Nanobody replacements at the surface of GrpE

A lysine on a strand of the target, held between two binder aspartates, was the most distinctive residue of this site. The target was the nucleotide exchange factor GrpE from Acidaminococcus, and the binder was a nanobody. Every structure here was computed, and every verdict on binding came from those models, not from measurement.

Target sequence: MSELEGAFIQVILESWRFAKGYSKLVEKLDLLERQKYRGRYDWYLRKLREQAERAGFVLKEYDEGTVYDPGMAVKALNADEFPEGTSLVVEQMVEPIILRTDGQLVKLGTILVRGKA

Starting nanobody: EVQLLESGGGLVQAGDSLRLSCAASGRTDSIATMGWFRQAPGKEREFVAAIRLSDGSTYYADSVKGRFTISRDNAKNTVYLQMNSLKPEDTAIYYCAADDTRYLEIFRNSGVIQYWGQGTQVTVSS

Predicted complex (target, then binder):
Amino acid sequence: MSELEGAFIQVILESWRFAKGYSKLVEKLDLLERQKYRGRYDWYLRKLREQAERAGFVLKEYDEGTVYDPGMAVKALNADEFPEGTSLVVEQMVEPIILRTDGQLVKLGTILVRGKA
Amino acid sequence: EVQLLESGGGLVQAGDSLRLSCAASGRTDSIATMGWFRQAPGKEREFVAAIRLSDGSTYYADSVKGRFTISRDNAKNTVYLQMNSLKPEDTAIYYCAADDTRYLEIFRNSGVIQYWGQGTQVTVSS
Repeated sequence: MSELEGAFIQVILESWRFAKGYSKLVEKLDLLERQKYRGRYDWYLRKLREQAERAGFVLKEYDEGTVYDPGMAVKALNADEFPEGTSLVVEQMVEPIILRTDGQLVKLGTILVRGKA
Repeated sequence: EVQLLESGGGLVQAGDSLRLSCAASGRTDSIATMGWFRQAPGKEREFVAAIRLSDGSTYYADSVKGRFTISRDNAKNTVYLQMNSLKPEDTAIYYCAADDTRYLEIFRNSGVIQYWGQGTQVTVSS
């Protein structure tokens, strides 16, 4: 992987993290304002994904509440905080999974998990 | 949320054919690709076939090329796996899978696929 390609991936990751942070702030707003700013978040992520795709990368996420399985292409940062055999679900994506458009895994995603709902 | 429901599994003899169906429901407007995986006892889950819903493009594992055909009926939100010339080594639980990504090649890696069915058993006796 070239230095330029590696730097681009880091820009994508940091931009994605910023957008997720923005989304968390938006969810704390009153209903009147929340809808106004959700559109900006959705548009930003769509544009980010479009540019990543042009560069040959696909960003993948799991929905919050998805049942966690160790075969998923993610690292669960806090899984060891739970007893063995605990049913876990995705609480939060911390980093997206990154693939090339030919399906090659470039980078595992990162998640936080919680006990089953 | 997307739900996938497989049907059509069963017990057959070597050389027979079976057709599996997978009906998608829920937020199906976001699904771009669907496909099939299988898992034999004691083995890892293995890719079988995938199809892009927009244009019908297909992608097959080498082990099933020429014997299996994936197809779609977009009006019913359903994909099919026609399995011909079945062999005992095709015995497995067959899982329907779906994803919001249009690139079929992602099906090489089950760890990135977004939605899964519960599976249907296919048993091929000698």

Numbering ran sequentially along each chain, without an antibody scheme. The nanobody met GrpE through CDR3. Its Asp99 and Asp100 formed salt bridges with that lysine, Lys60, while its Arg102 and Tyr103 engaged target Glu53. Binder Ile106 and Val112 rested on target Leu99.

Round 1 changed binder isoleucine 106 to valine and glutamine 114 to histidine. The isoleucine had leaned on target Leu99, while the glutamine had only brushed target residues 60 to 63. Predicted binding was stronger, and this became the working design. Val106 touched target Leu99 and Thr101, and His114 hydrogen-bonded to the backbone of target Glu61. Binder Val112 and Ile113 also gained contacts, although Arg108 lost its hydrogen bond. The loop may have settled more closely, but neither replacement could be credited alone.

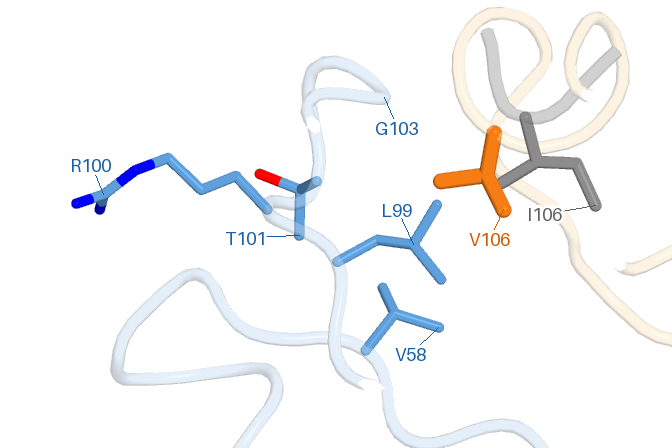
Isoleucine 106 to valine near target Leu99 and Thr101, with the old side chain gray, the new one orange and target residues blue. In every panel, a dashed line is a polar contact in that particular model; only those that persist from model to model count as bonds in the text.

In round 2, aspartate 100 to glutamate lengthened a partner of target Lys60, and glutamate 105 to serine shortened a side chain lying against target Asp102. Predicted affinity decreased sharply, and no reliable complex emerged. Since glutamate kept the charge at 100, altered salt-bridge geometry or lost packing at 105 seemed plausible causes.

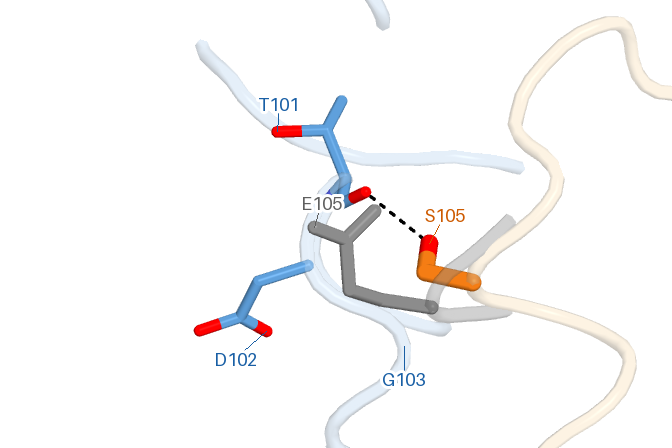
Glutamate 105 to serine beside target Asp102.

Round 3 paired tyrosine 103 to serine with valine 106 to phenylalanine. The tyrosine had hydrogen-bonded to target Glu53 and covered Val58 and Thr101, next to the valine's seat on Leu99. The modelled interaction got much weaker, leaving the nanobody's placement uncertain. Removing one ring may have left a gap, while adding the other may have caused crowding.

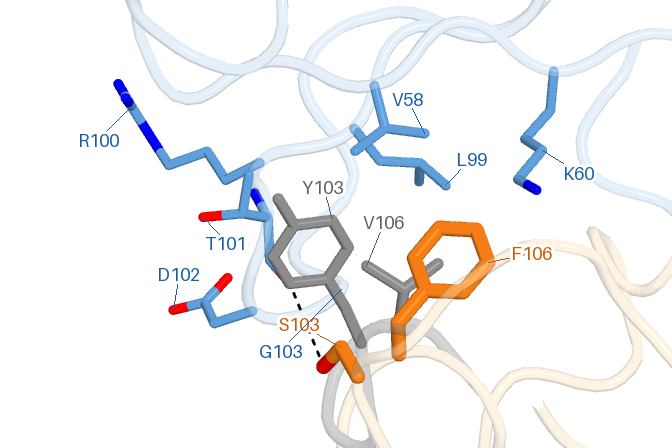
Tyrosine 103 to serine and valine 106 to phenylalanine near target Val58, Leu99 and Thr101.

Glycine 111 to methionine and valine 112 to tryptophan followed in round 4. The glycine's backbone had hydrogen-bonded to target Tyr62 and Ala73, and the valine had nestled among target Lys60, Ile97 and Leu99. The pair was expected to hurt greatly. No dependable binding mode remained, probably because such bulk prevented the close approach that backbone bonds require.

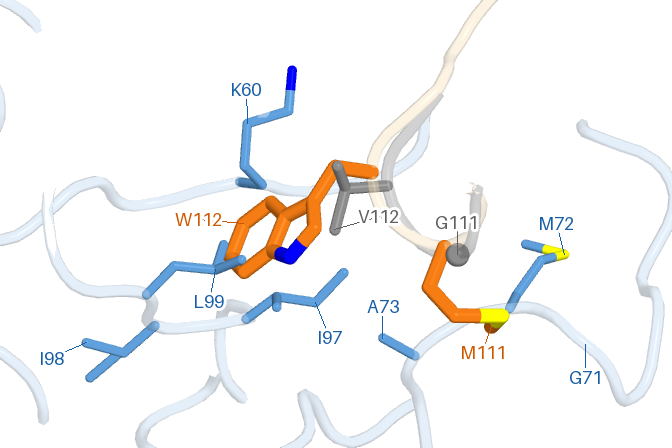
Glycine 111 to methionine and valine 112 to tryptophan, laid onto the earlier pose near target Ala73, Ile97 and Leu99.

Round 5 tried asparagine 109 to leucine, where the old residue had grazed target Leu99, and valine 112 to isoleucine, on the adjoining hydrophobic patch. Predicted binding was far weaker. With no trustworthy pose, the loss of a polar group at 109 could not be separated from the added carbon at 112.

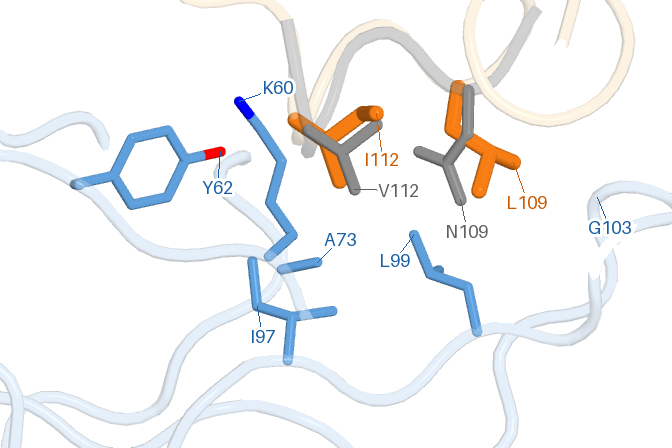
Asparagine 109 to leucine and valine 112 to isoleucine near target Ile97 and Leu99.

Round 6 changed aspartate 100 to serine and histidine 114 to tyrosine, replacing partners of target Lys60 and Glu61. Predicted affinity decreased. Tyr114 lay against target Tyr62 and hydrogen-bonded to Asp63, but Ser100 scarcely reached the lysine. The lost salt bridge apparently outweighed the new contacts.

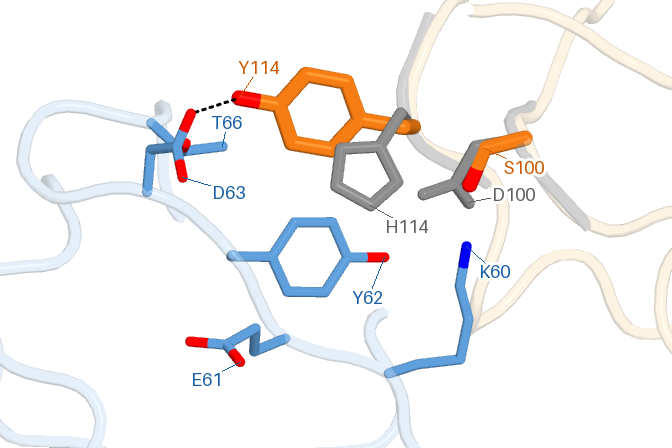
Aspartate 100 to serine and histidine 114 to tyrosine near target Lys60, Tyr62 and Asp63.

In round 7, threonine 101 to alanine and asparagine 109 to histidine altered residues in light contact with target Lys60 and Leu99, respectively. The modelled interaction weakened greatly and lost its well-defined pose. Such faint contacts did not explain this, though either residue might have supported the loop's shape.

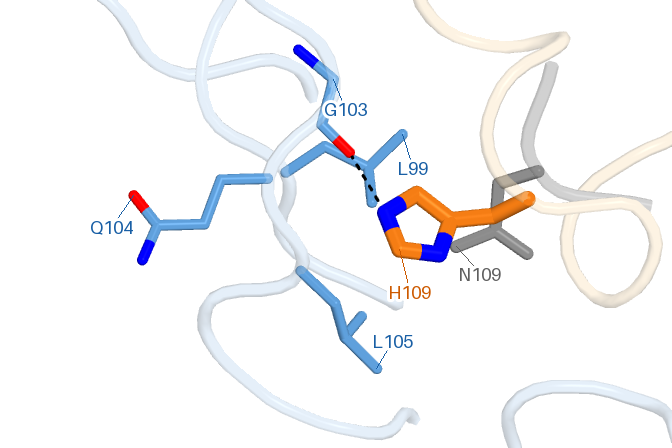
Asparagine 109 to histidine near target Leu99 and Leu105.

Round 8 changed valine 112 to tyrosine and isoleucine 113 to tyrosine. The valine had sat on target Ile97 and Leu99, and the isoleucine's backbone had bonded to target Tyr62. Predicted binding was much weaker, and the nanobody could not be placed reliably. As with tryptophan, a ring at 112 was probably too large.

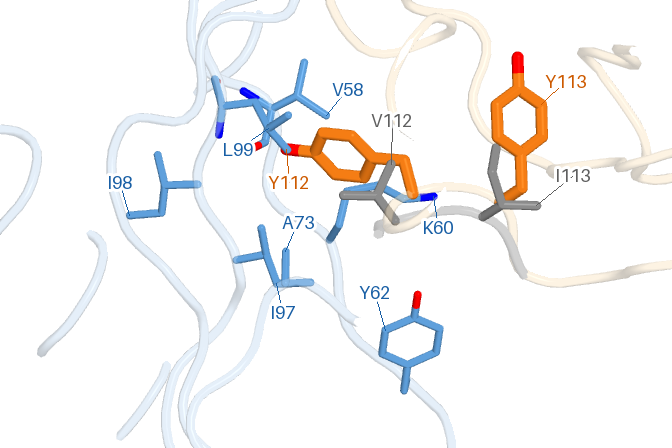
Valine 112 and isoleucine 113 to tyrosine, laid onto the earlier pose near target Tyr62, Ile97 and Leu99.

Round 9 combined valine 106 to proline, at the contact with target Leu99 and Thr101, and histidine 114 to glutamine, at the bond to target Glu61. Together they were expected to hurt. Pro106 touched target Thr101 and Gly103 but left Leu99, and Gln114 made only glancing contacts. Either loss, or proline's backbone constraint, could have been responsible.

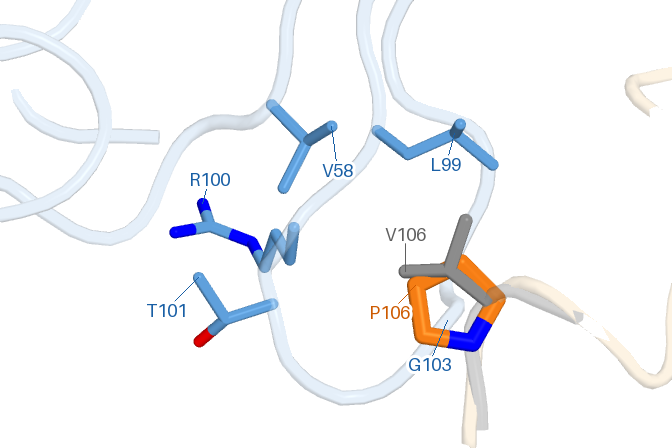
Valine 106 to proline near target Leu99, Thr101 and Gly103.

Aspartate 99 to phenylalanine and glycine 111 to alanine made up round 10. The aspartate had paired with target Lys60, and the glycine with target Tyr62 and Ala73. Predicted affinity decreased steeply, with no convincing complex. Phenylalanine could not form the salt bridge, and even a methyl group at 111 may have been too much.

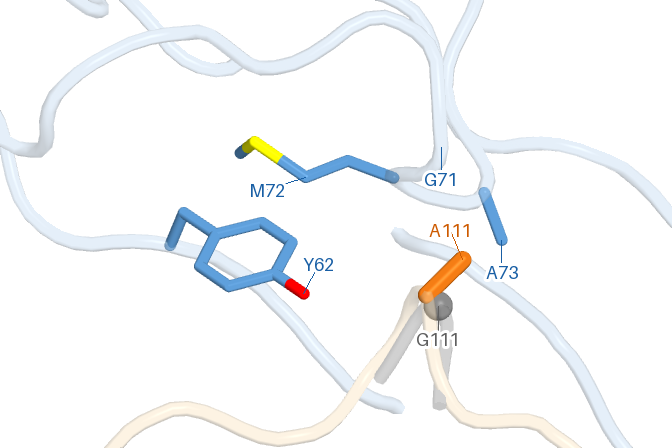
Glycine 111 to alanine, laid onto the earlier pose near target Tyr62 and Ala73.

Round 11 changed aspartate 99 to asparagine and tyrosine 103 to alanine, the former facing target Lys60 and the latter Glu53, Val58 and Thr101. The modelled interaction got far weaker, and its geometry became uncertain. Losing the charge, the ring or both was the likely reason.

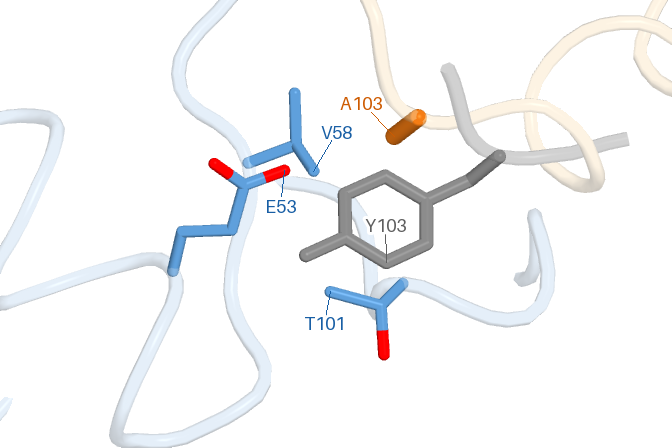
Tyrosine 103 to alanine near target Glu53, Val58 and Thr101.

Round 12 brought aspartate 29 to serine, at a CDR1 position without steady target contact, and glutamate 105 to leucine, against target Asp102. Predicted affinity increased, and both entered the working design. Leu105 kept that contact, while Ser29 still had no regular partner. Relief of repulsion between two acids was a reasonable inference, though an indirect contribution from Ser29 remained possible.

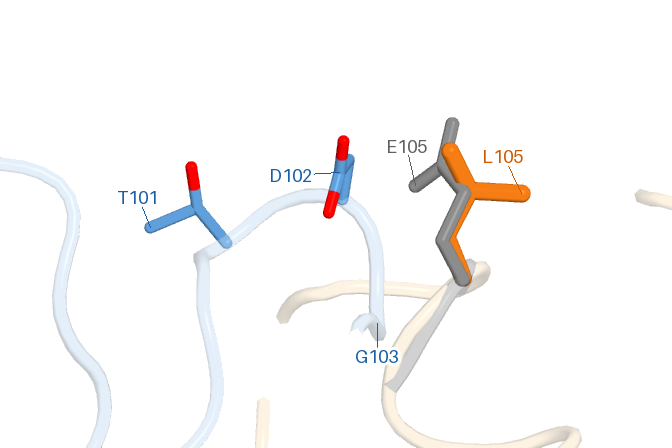
Glutamate 105 to leucine beside target Asp102.

In round 13, threonine 101 to leucine enlarged a residue skimming target Lys60, and valine 112 to glutamine altered the contact with target Ile97 and Leu99. Predicted binding was far weaker, without a settled pose. A polar amide probably suited that hydrophobic patch poorly, although the leucine may also have disturbed the loop.

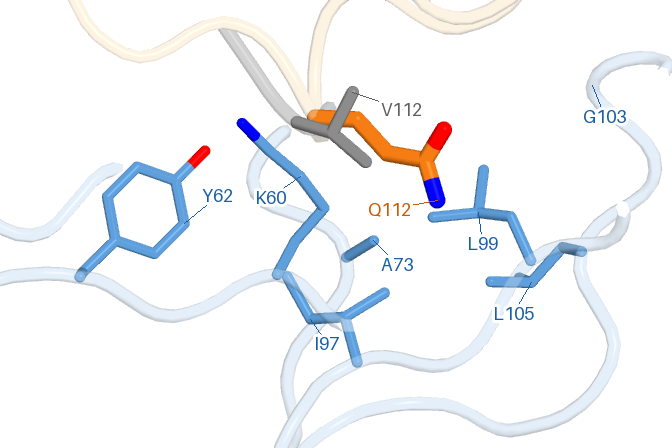
Valine 112 to glutamine, laid onto the earlier pose near target Lys60, Ile97 and Leu99.

Round 14 tried leucine 105 to arginine, beside target Asp102, and valine 106 to leucine, over target Leu99 and Thr101. This was expected to hurt substantially. Arg105 touched the aspartate without forming a salt bridge. Leu106 spread onto target Val58 and Gly103, while binder Ile113 lost its backbone bond to target Tyr62, suggesting that the larger side chains had displaced the loop.

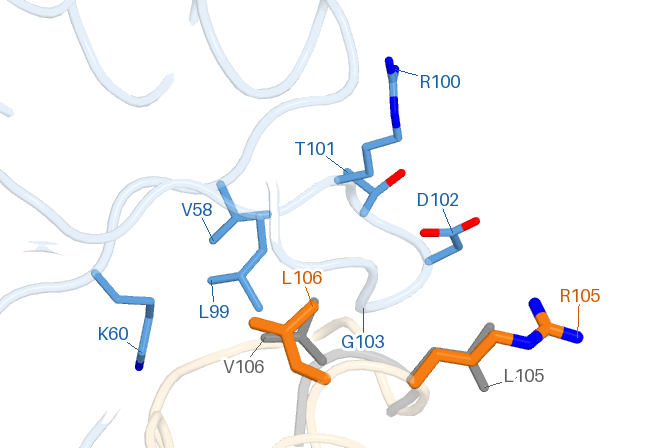
Leucine 105 to arginine and valine 106 to leucine near target Val58, Leu99 and Asp102.

Round 15 changed aspartate 100 to asparagine, at the salt bridge with target Lys60, and serine 110 to proline, where there had been no lasting contact. Predicted affinity decreased greatly. Asn100 kept only a hydrogen bond to the lysine. Despite some new contacts elsewhere, binder Val106 left target Thr101 and binder Val112 left target Ile97. The missing charge and a stiffened loop were both plausible causes.

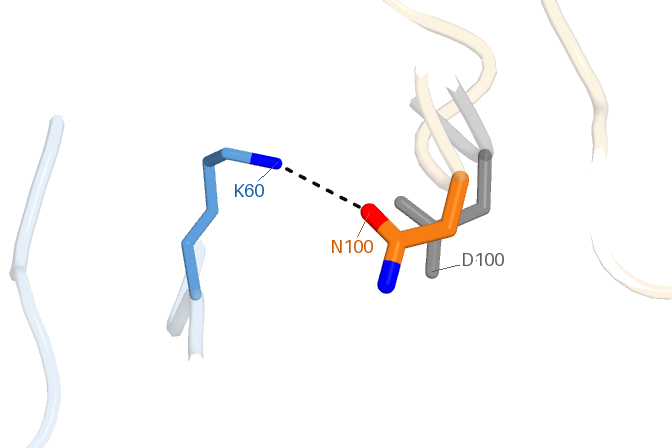
Aspartate 100 to asparagine beside target Lys60.

Valine 112 to tyrosine returned in round 16, with histidine 114 to tyrosine. The valine had occupied the hydrophobic patch, and the histidine by then hydrogen-bonded to target Lys60 as well as Glu61. The modelled interaction got much weaker. No credible arrangement was found, again consistent with crowding at 112.

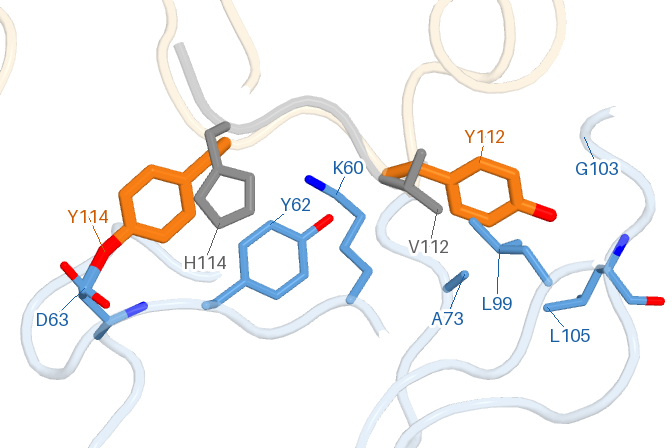
Valine 112 and histidine 114 to tyrosine near target Lys60, Tyr62 and Leu99.

Round 17 revisited those same contacts with valine 112 to isoleucine and histidine 114 to glutamine. Predicted binding was stronger, and both were kept. Ile112 lay against target Lys60, Ile97 and Leu99, and Gln114 hydrogen-bonded to target Thr66. Isoleucine may have filled the patch more fully while retaining valine's branched shape. Each replacement had appeared in a losing pair, which cast suspicion on their earlier companions, Leu109 and Pro106, although the working design had also changed since.

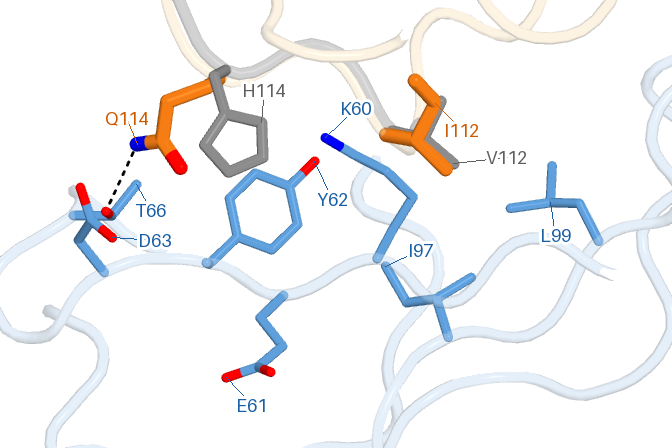
Valine 112 to isoleucine and histidine 114 to glutamine near target Lys60, Thr66, Ile97 and Leu99.

The round 17 design was the best overall, with a confidently modelled interface and far stronger predicted binding than the start. It carried Ser29, Leu105, Val106 and Ile112, with position 114 back at its original glutamine.

Final nanobody: EVQLLESGGGLVQAGDSLRLSCAASGRTSSIATMGWFRQAPGKEREFVAAIRLSDGSTYYADSVKGRFTISRDNAKNTVYLQMNSLKPEDTAIYYCAADDTRYLLVFRNSGIIQYWGQGTQVTVSS

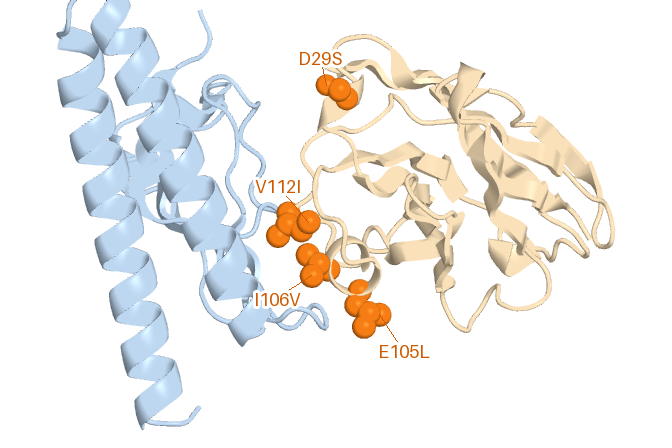
The final complex, with GrpE pale blue, the nanobody pale orange and side chains differing from the start as orange spheres.

Because replacements came in pairs, preferences at single positions remained inferences. The predictions favored binder aspartates at 99 and 100 around target Lys60, and Tyr103 against target Glu53, Val58 and Thr101, alongside the salt bridge from binder Arg102, which was never varied. They favored glycine at 111, whose backbone met target Tyr62 and Ala73, and modest aliphatic side chains nearby: leucine at 105 beside target Asp102, valine at 106 on target Leu99, and isoleucine at 112 on target Ile97 and Leu99. Position 114 accommodated glutamine or histidine as a hydrogen-bonding partner. The models argued against neutralizing either aspartate, shrinking Tyr103, enlarging 106 or 111, and placing rings or a polar amide at 112. They also suggested caution at binder positions 101, 109 and 110, however little these touched GrpE.